Mutating a minibinder against a RES family NAD+ phosphorylase

The target is a RES family NAD+ phosphorylase from Gemmatimonadota, possibly a single domain of it.

Target sequence: MSKLKLWRVFPWDAQARAGAEFSPGFKPVGQGVGRFDIPELTPVWYFAESPAHAVAEVIQGLRNQSLEDADLVRFGRRLAIVPVTVTVGRGRHARRLPDLCDPAELASRSVRPDALATFDFAQTQAIARDLFDAGCLGFRWWSALGGDWHATILCDTRCKGVLSFGTPEALTVKSESVAEAAARLAIRIA

Starting binder: KLTDNEVAGFFLAAVEQRVAQNPKFLLGFKGDIEKFRAAVDPNDPDYEELMRRFEELQEKYKKLVQ

Folding the sequences together gives this model.
């Protein structure tokens, strides 16, 4: 497969120039606390395989609460969802993107599924570092939020010419992706 | 290097811990459970215990969707 379609939720300014803060292709600096962050090596992209999953990652703190349009704001900007095309290539030039949802990949790479899922982020970050040091573009893994929600994690410094961002869409409580994410997380829509 | 059955055991441990905290974690996880179960090597001495644990998770899933 030469291309993947993924999703990202981000704070959006429709007037921002390409690459600027609040545009879809902007990778904020200052990472260091996320599950697979390795700030001394590379910024890291976190993409979801479905729109509902991308929304769920952002609203999960509202479990057992209600959600209103005001909750879909970050840094004074309305959250938007954007499709992202990831070009992985073909043949001998294909970028390496291990599937850590695959038991054979885990076995051959000596990656423990429980070490990927731990809340001890020193362990999860070490796994990501090993894969990035081996030259991988990134990897695919499970979400901590729910079963078949899978995420793709990418090493930003290897993403030159790899990412193509589509047209963002502002999120509201009426958005299908928001409704689906809220239902899966038991969040009521106000 | 990890064997297929070591991977399955670590997977089961991670899932069982999360299910114990919230059984609804299994919603949507059916496909991954089936994939890891299918990878278990029947010639390994751990086979029967691993399959019992997978079957327990699959029974919990069935009860959630009924």
């Amino acid at each position: 497969m030469s291309k993947l379609k993924l999703w990202r939720v981000f704070p959006w300014d429709a007037q921002a120039r390409a690459g600027a803060e609040f545009s879809p292709g902007f990778k904020p600096v200052g990472q260091g606390v996320g599950r697979f962050d390795i700030p001394e090596l590379t910024p890291v992209w976190y993409f979801a395989e479905s729109p509902a999953h991308a929304v769920a990652e952002v609203i999960q703190g509202l479990r057992n609460q209600s959600l209103e349009d005001a909750d879909l704001v970050r840094f004074g900007r309305r959250l938007a969802i954007v499709p992202v095309t990831v070009t992985v290539g073909r043949g001998r030039h294909a970028r390496r993107l291990p599937d850590l949802c695959d038991p054979a990949e885990l076995a051959s790479r000596s990656v423990r599924p429980d070490a990927l899922a731990t809340f001890d982020f020193a362990q999860t970050q070490a796994i990501a570092r090993d894969l990035f040091d081996a030259g991988c573009l990134g990897f695919r893994w499970w979400s901590a939020l729910g079963g078949d929600w899978h995420a793709t994690i990418l090493c930003d410094t290897r993403c030159k010419g790899v990412l193509s961002f589509g047209t963002p869409e502002a999120l509201t409580v009426k958005s299908e992706s928001v409704a689906e994410a809220a239902a899966r997380l038991a969040i009521r829509i106000a | 290097k990890l064997t297929d059955n070591e991977v399955a055991g670590f997977f089961l441990a991670a899932v069982e811990q999360r299910v114990a905290q919230n059984p609804k974690f299994l919603l949507g996880f059916k496909g991954d459970i089936e994939k890891f179960r299918a990878a278990v090597d029947p010639n390994d001495p751990d086979y029967e215990e691993l399959m019992r644990r997978f079957e327990e998770l699959q029974e919990k899933y069935k009860k959630l969707v009924q």

All structures and binding effects here come from computation, and none has been measured.

Trial 1 combines F10Y, F25I and F36Y, and computed binding stays about level. On the binder's first helix, Y10 lies against the target's R112, P113 and D114, as F10 does. (Three-digit positions always belong to the target.) On the second helix, I25 remains peripheral, while Y36 keeps P103 and L106 and trades C101 for P113. Tyrosine preserves the aromatic ring, which may explain the tolerance. The starting design remains the incumbent, the best so far.

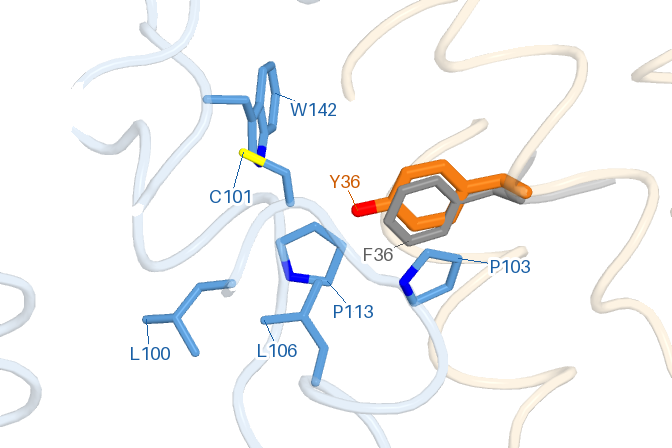
F36Y near target C101, P103, L106 and P113, with the old side chain gray, the new one orange and target residues blue. Each close-up shows one of several predicted models, with close polar atoms joined by dashes; the description keeps to bonds found in a majority of the models.

Trial 2 makes L2I, G31F and F36R, and the modelled interface deteriorates. No reliable binding arrangement emerges, so only the old contacts offer clues. L2, in the binder's opening loop, rests on S110 and R112, and G31 only grazes D148. F36 covers C101, P103 and L106, a nonpolar patch that probably suits a charged arginine poorly.

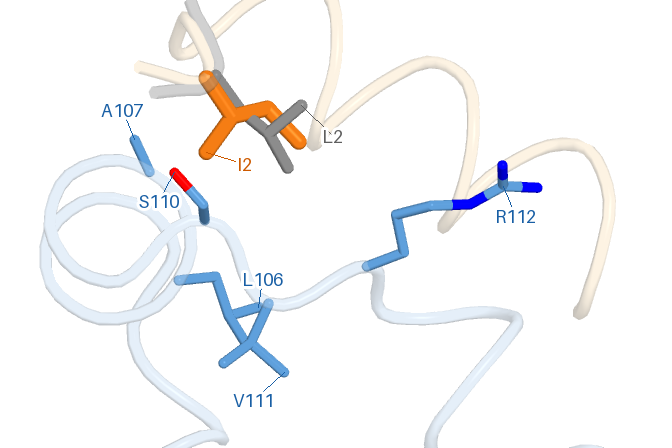
L2I, laid onto the earlier design's pose, near target S110 and R112.

Trial 3 introduces D32K alone, and computed binding goes up sharply. The aspartate, on the second helix, hydrogen-bonds to H150. Lysine keeps a bond to H150, adds one to the backbone of G147, and lies against C101 and W142. Its long hydrocarbon stem can cover nonpolar surface while its amine reaches polar partners, a likely source of the gain. D32K joins the incumbent.

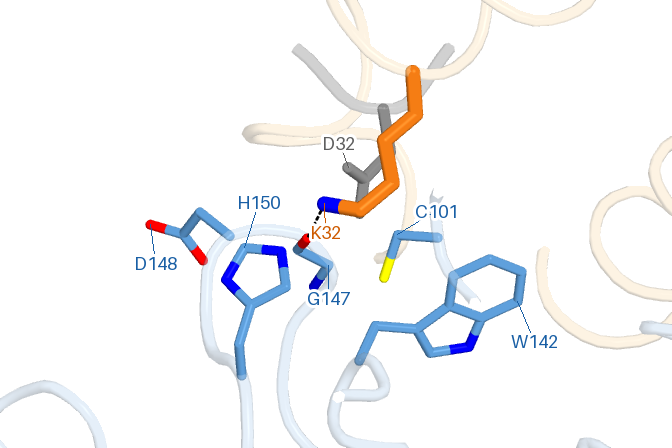
D32K among target C101, W142, G147 and H150.

With V7F and F36L, trial 4 is far inferior by the score. F7, on the first helix, adds P113 to valine's contacts with P103, L106 and A107. L36, however, holds only P103, and the binder's K1 and L2 lose their backbone hydrogen bonds to the target. A ring at 7 may displace the opening loop, or leucine may be too small for 36. Neither is kept.

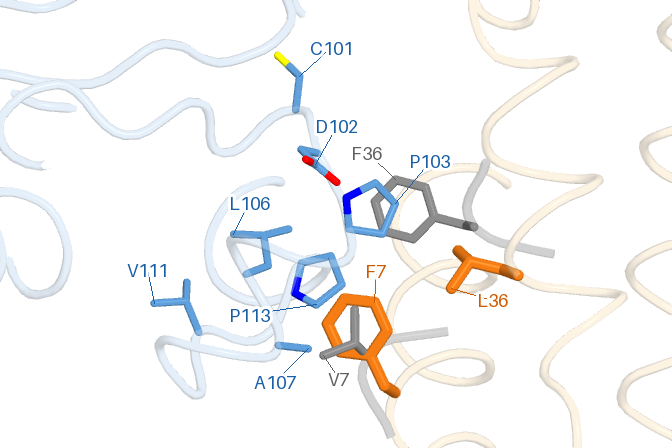
V7F and F36L around target C101, P103, L106 and A107.

Trial 5 pairs T3S with F29Y, and the modelled interface improves. Position 3, in the opening loop, only brushes A107 either way. On the second helix, Y29 keeps phenylalanine's packing against W142 and G147 and adds a hydrogen bond to W142. That hydroxyl is the likelier contributor, though it is not tested alone. Both mutations carry forward.

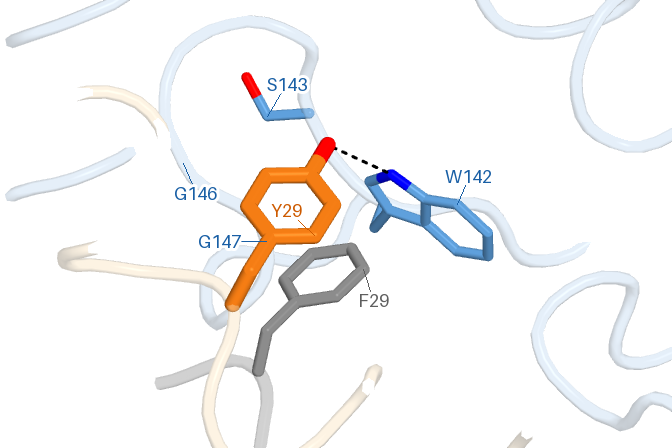
F29Y beside target W142 and G147.

In trial 6, K35Q makes computed binding go down. Glutamine, on the second helix, keeps lysine's contact with P103 and even gains a hydrogen bond to the C101 backbone, while the binder's F11 loses W142. The contacts give no clear reason for the decline, and they show that an added hydrogen bond need not help. K35 stays.

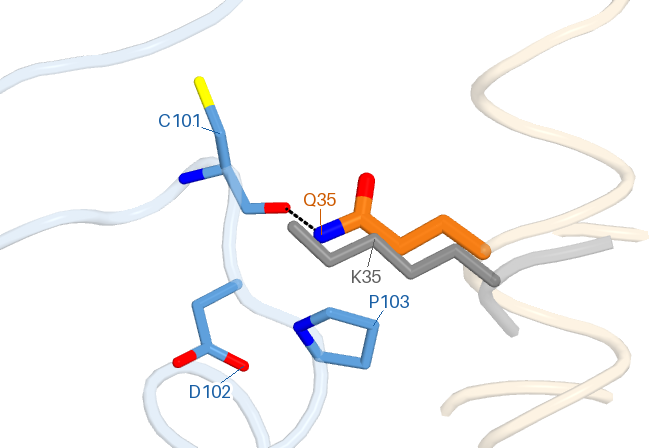
K35Q next to target C101, D102 and P103.

Trial 7 brings together F10Y, K35R and F36Y, and the modelled interface deteriorates badly. Y10 keeps its partners, but Y36 retains P103 without L106 or W142, and Y29 loses its hydrogen bond to W142. The binder's R35 still touches P103 but sits near the like charge of R140. Both tyrosines were tolerated in trial 1, so the arginine or the changed surroundings may be responsible.

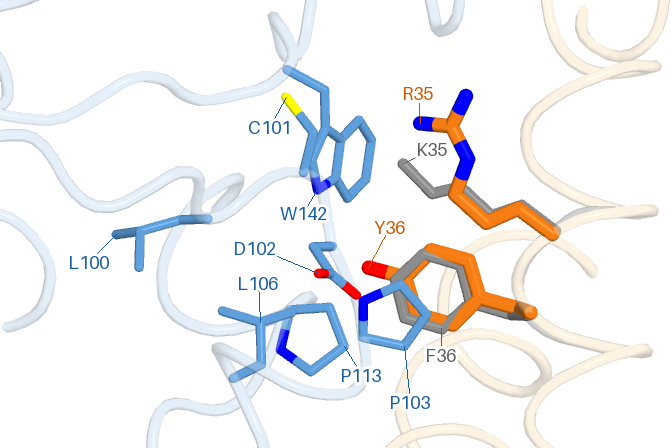
F36Y and K35R near target P103, L106 and W142.

F10Q and Y29H make trial 8 much inferior by the score. The prediction settles on no dependable pose. Glutamine removes the ring that covers R112, P113 and D114, and histidine offers W142 a shorter, more polar partner. Weakening both helices' contacts at once is a plausible cause.

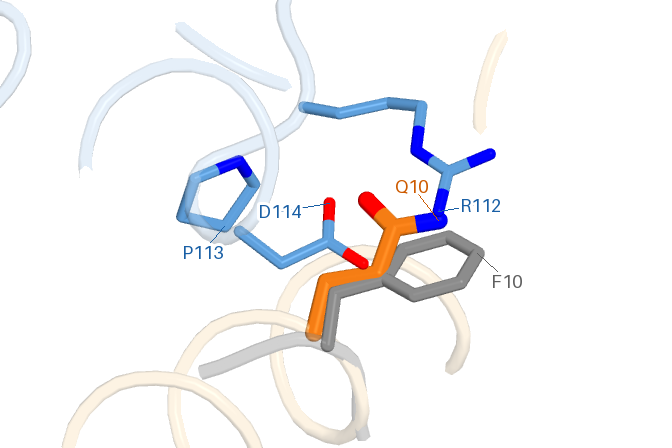
F10Q beside target R112, P113 and D114.

Trial 9 tries F10Q, A14R and Y29D, and computed binding goes down steeply. Again the binder's placement is uncertain. The rings at 10 and 29 are both gone, and a long arginine replaces the small alanine that lies against D114. Any attraction to that aspartate apparently cannot make up for the other changes.

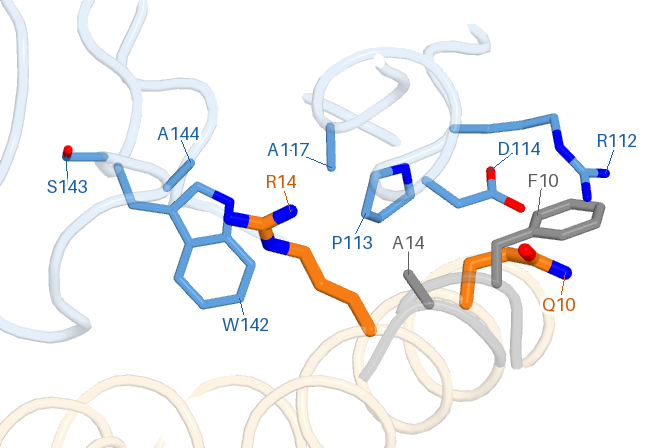
F10Q and A14R near target R112, P113 and D114.

Trial 10 makes Q58F and is about even by the score. Position 58 is on the third helix, where neither side chain touches the target consistently, so the new ring has no target surface to cover. The incumbent stands.

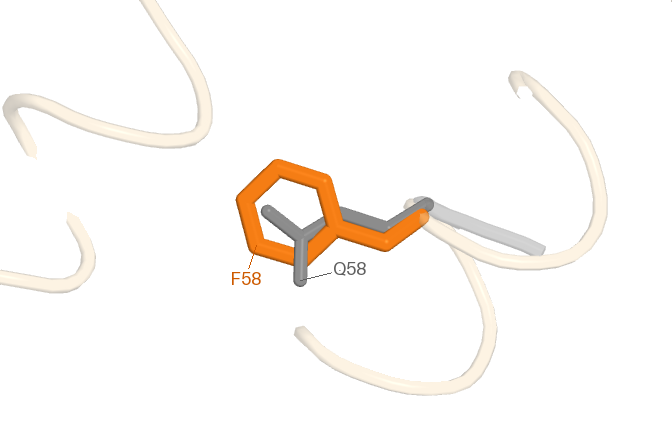
Q58F, with no target residue close enough to be drawn.

Under L2Y and F36I, in trial 11, the modelled interface deteriorates greatly. Y2 preserves leucine's backbone hydrogen bond to A107 and its packing on S110 and R112, and adds V111. I36 keeps P103 but loses L106 and W142, and the binder's K32 slips off C101. As in trial 4, a smaller aliphatic residue at 36 covers less of the patch, making it the stronger suspect.

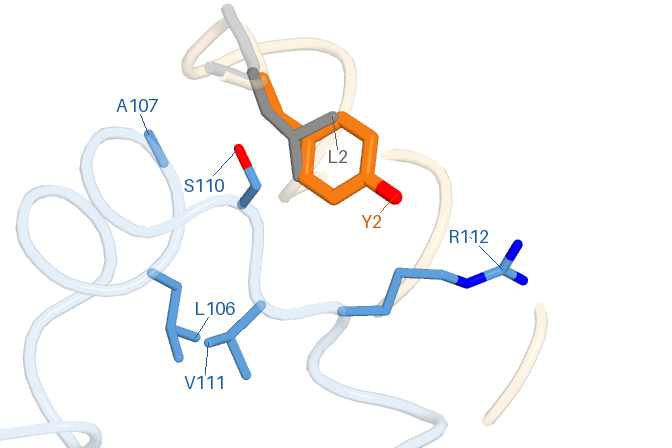
L2Y near target A107, S110, V111 and R112.

Trial 12 combines D4L, I33L and R53Q, and computed binding goes up. Near the start of the first helix, D4 merely skims A107, whereas L4 settles against P103, whose nonpolar ring suits leucine. Positions 33 and 53 make no lasting target contact before or after. Elsewhere, the binder's R18 bonds to the A144 backbone and F36 regains C101. L4 offers the most direct explanation, but the credit cannot be divided, and all three enter the incumbent.

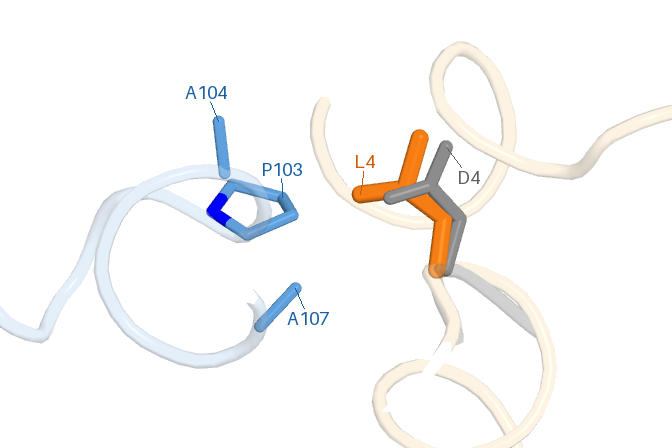
D4L beside target P103, A104 and A107.

G28A, alone in trial 13, is inferior by the score. Alanine keeps glycine's backbone hydrogen bond to D148 and adds a contact with G146, while F36 loses C101. The second helix meets this target loop backbone to backbone, so even a methyl group may push it out of position. G28 stays.

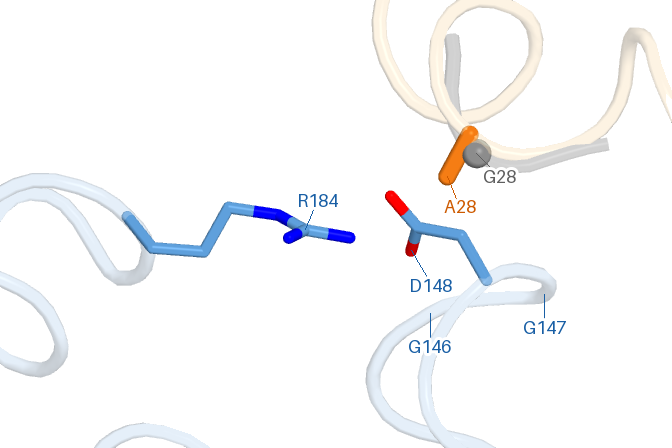
G28A against target G146, G147 and D148.

Trial 14 makes V7M and Q21V, and the modelled interface deteriorates. M7 keeps P103, L106 and P113 but gives up A107, and neighbouring F10 loses P113. Further along the first helix, V21 drops glutamine's faint contact with F119. Compact valine may fit position 7 better than a longer chain, which would agree with trial 4.

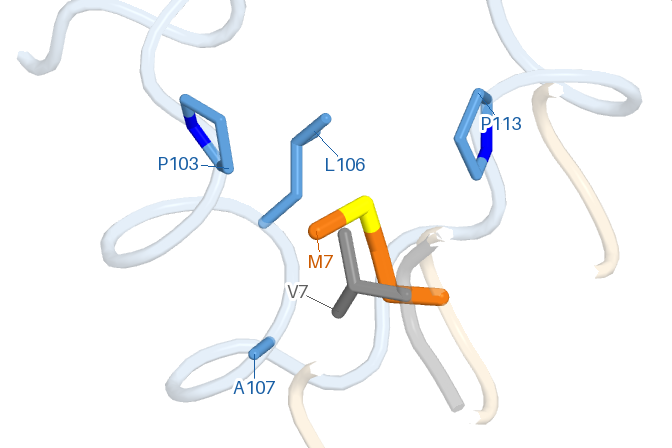
V7M among target P103, L106, A107 and P113.

In trial 15, L2E and Y29L send computed binding down a long way. E2 keeps the backbone bond to A107 and the contact with S110, but loses R112 despite their opposite charges. L29 still touches W142 and G147 but has no hydroxyl to bond with W142, and F36 also loses that tryptophan. Either mutation could be costly.

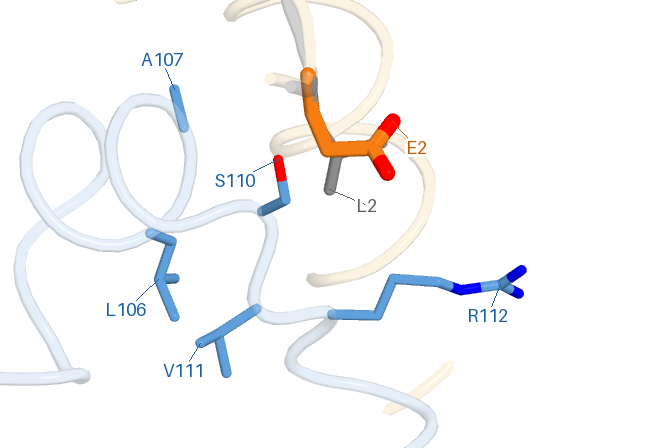
L2E near target A107, S110 and R112.

Trial 16 applies L4I, V7R and A14G, and is far inferior by the score. The model cannot place this binder with confidence. Arginine brings bulk and charge to valine's largely nonpolar site among P103, L106, A107 and P113. Glycine removes the methyl group facing D114 and may loosen the helix, while isoleucine reshapes the residue that meets P103.

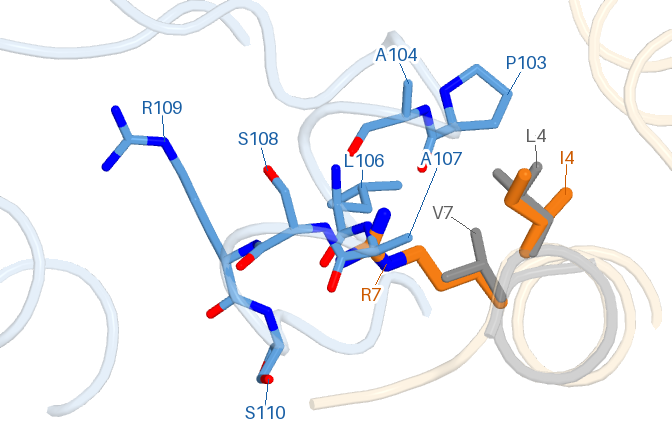
V7R and L4I, laid onto the earlier design's pose, near target P103, L106 and A107.

With F11Y and Y29F, trial 17 sees the modelled interface deteriorate severely. On the first helix, Y11 touches P113 in place of W142. F29 keeps its packing but loses the hydrogen bond to W142, and F36 loses contact with the same residue. The binder's R18 also approaches the like charge of the target's R35. The result fits a useful hydroxyl at 29, though F11Y may share the blame.

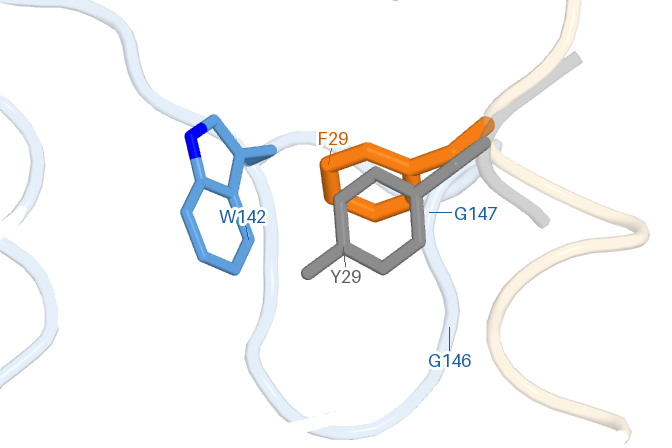
Y29F beside target W142, G146 and G147.

Trial 18 combines L4S, F11L and K32R, and computed binding goes down heavily. S4 gives up P103, L11 moves from W142 to P113, and Y29 loses its packing on W142. R32 retains lysine's contacts and adds a hydrogen bond to the C101 backbone. Lost nonpolar packing seems the likelier cause, but arginine is not tested separately.

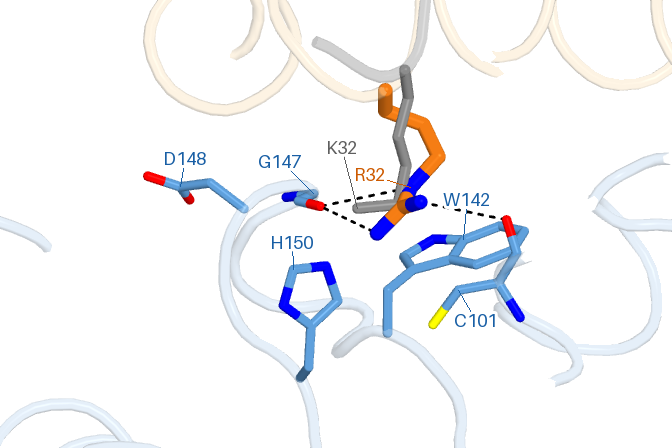
K32R among target C101, W142, G147 and H150.

The best design overall is the incumbent from trial 12, carrying T3S, D4L, F29Y, D32K, I33L and R53Q. It is far superior to the start by the score, and its interface is predicted with confidence.

Final binder: KLSLNEVAGFFLAAVEQRVAQNPKFLLGYKGKLEKFRAAVDPNDPDYEELMRQFEELQEKYKKLVQ

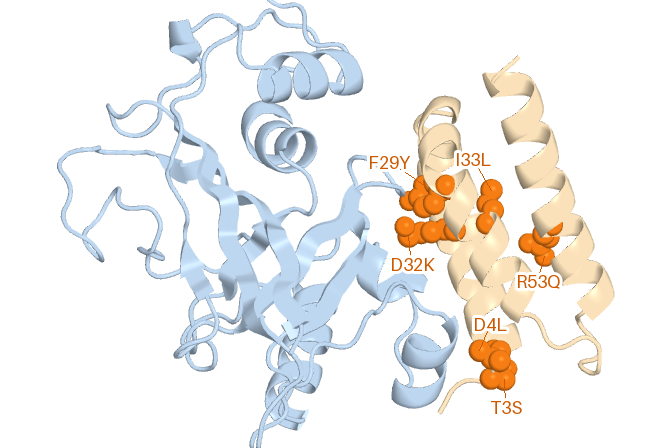
The whole final complex, with the target pale blue, the binder pale orange and side chains that differ from the start as orange spheres.

The predictions favor a binder that surrounds the target's W142 and covers the nonpolar patch around P103 and L106. Lysine at binder position 32 has the clearest support, combining packing on C101 and W142 with hydrogen bonds to G147 and H150. Single mutations also favor glycine over alanine at 28, against the target's loop, and lysine over glutamine at 35.

The other preferences are inferred from combined mutations. Position 29 appears to need tyrosine's ring and hydroxyl, with phenylalanines at 11 and 36 completing the cover of W142. Leucine at 4 and valine at 7 suit the P103 patch, an aromatic ring at 10 suits R112 through D114, and leucine at 2 rests on S110 and R112. The predictions argue against bulk or charge at 7, against losing the rings at 10, 11, 29 or 36, and against giving up nonpolar packing for an extra hydrogen bond.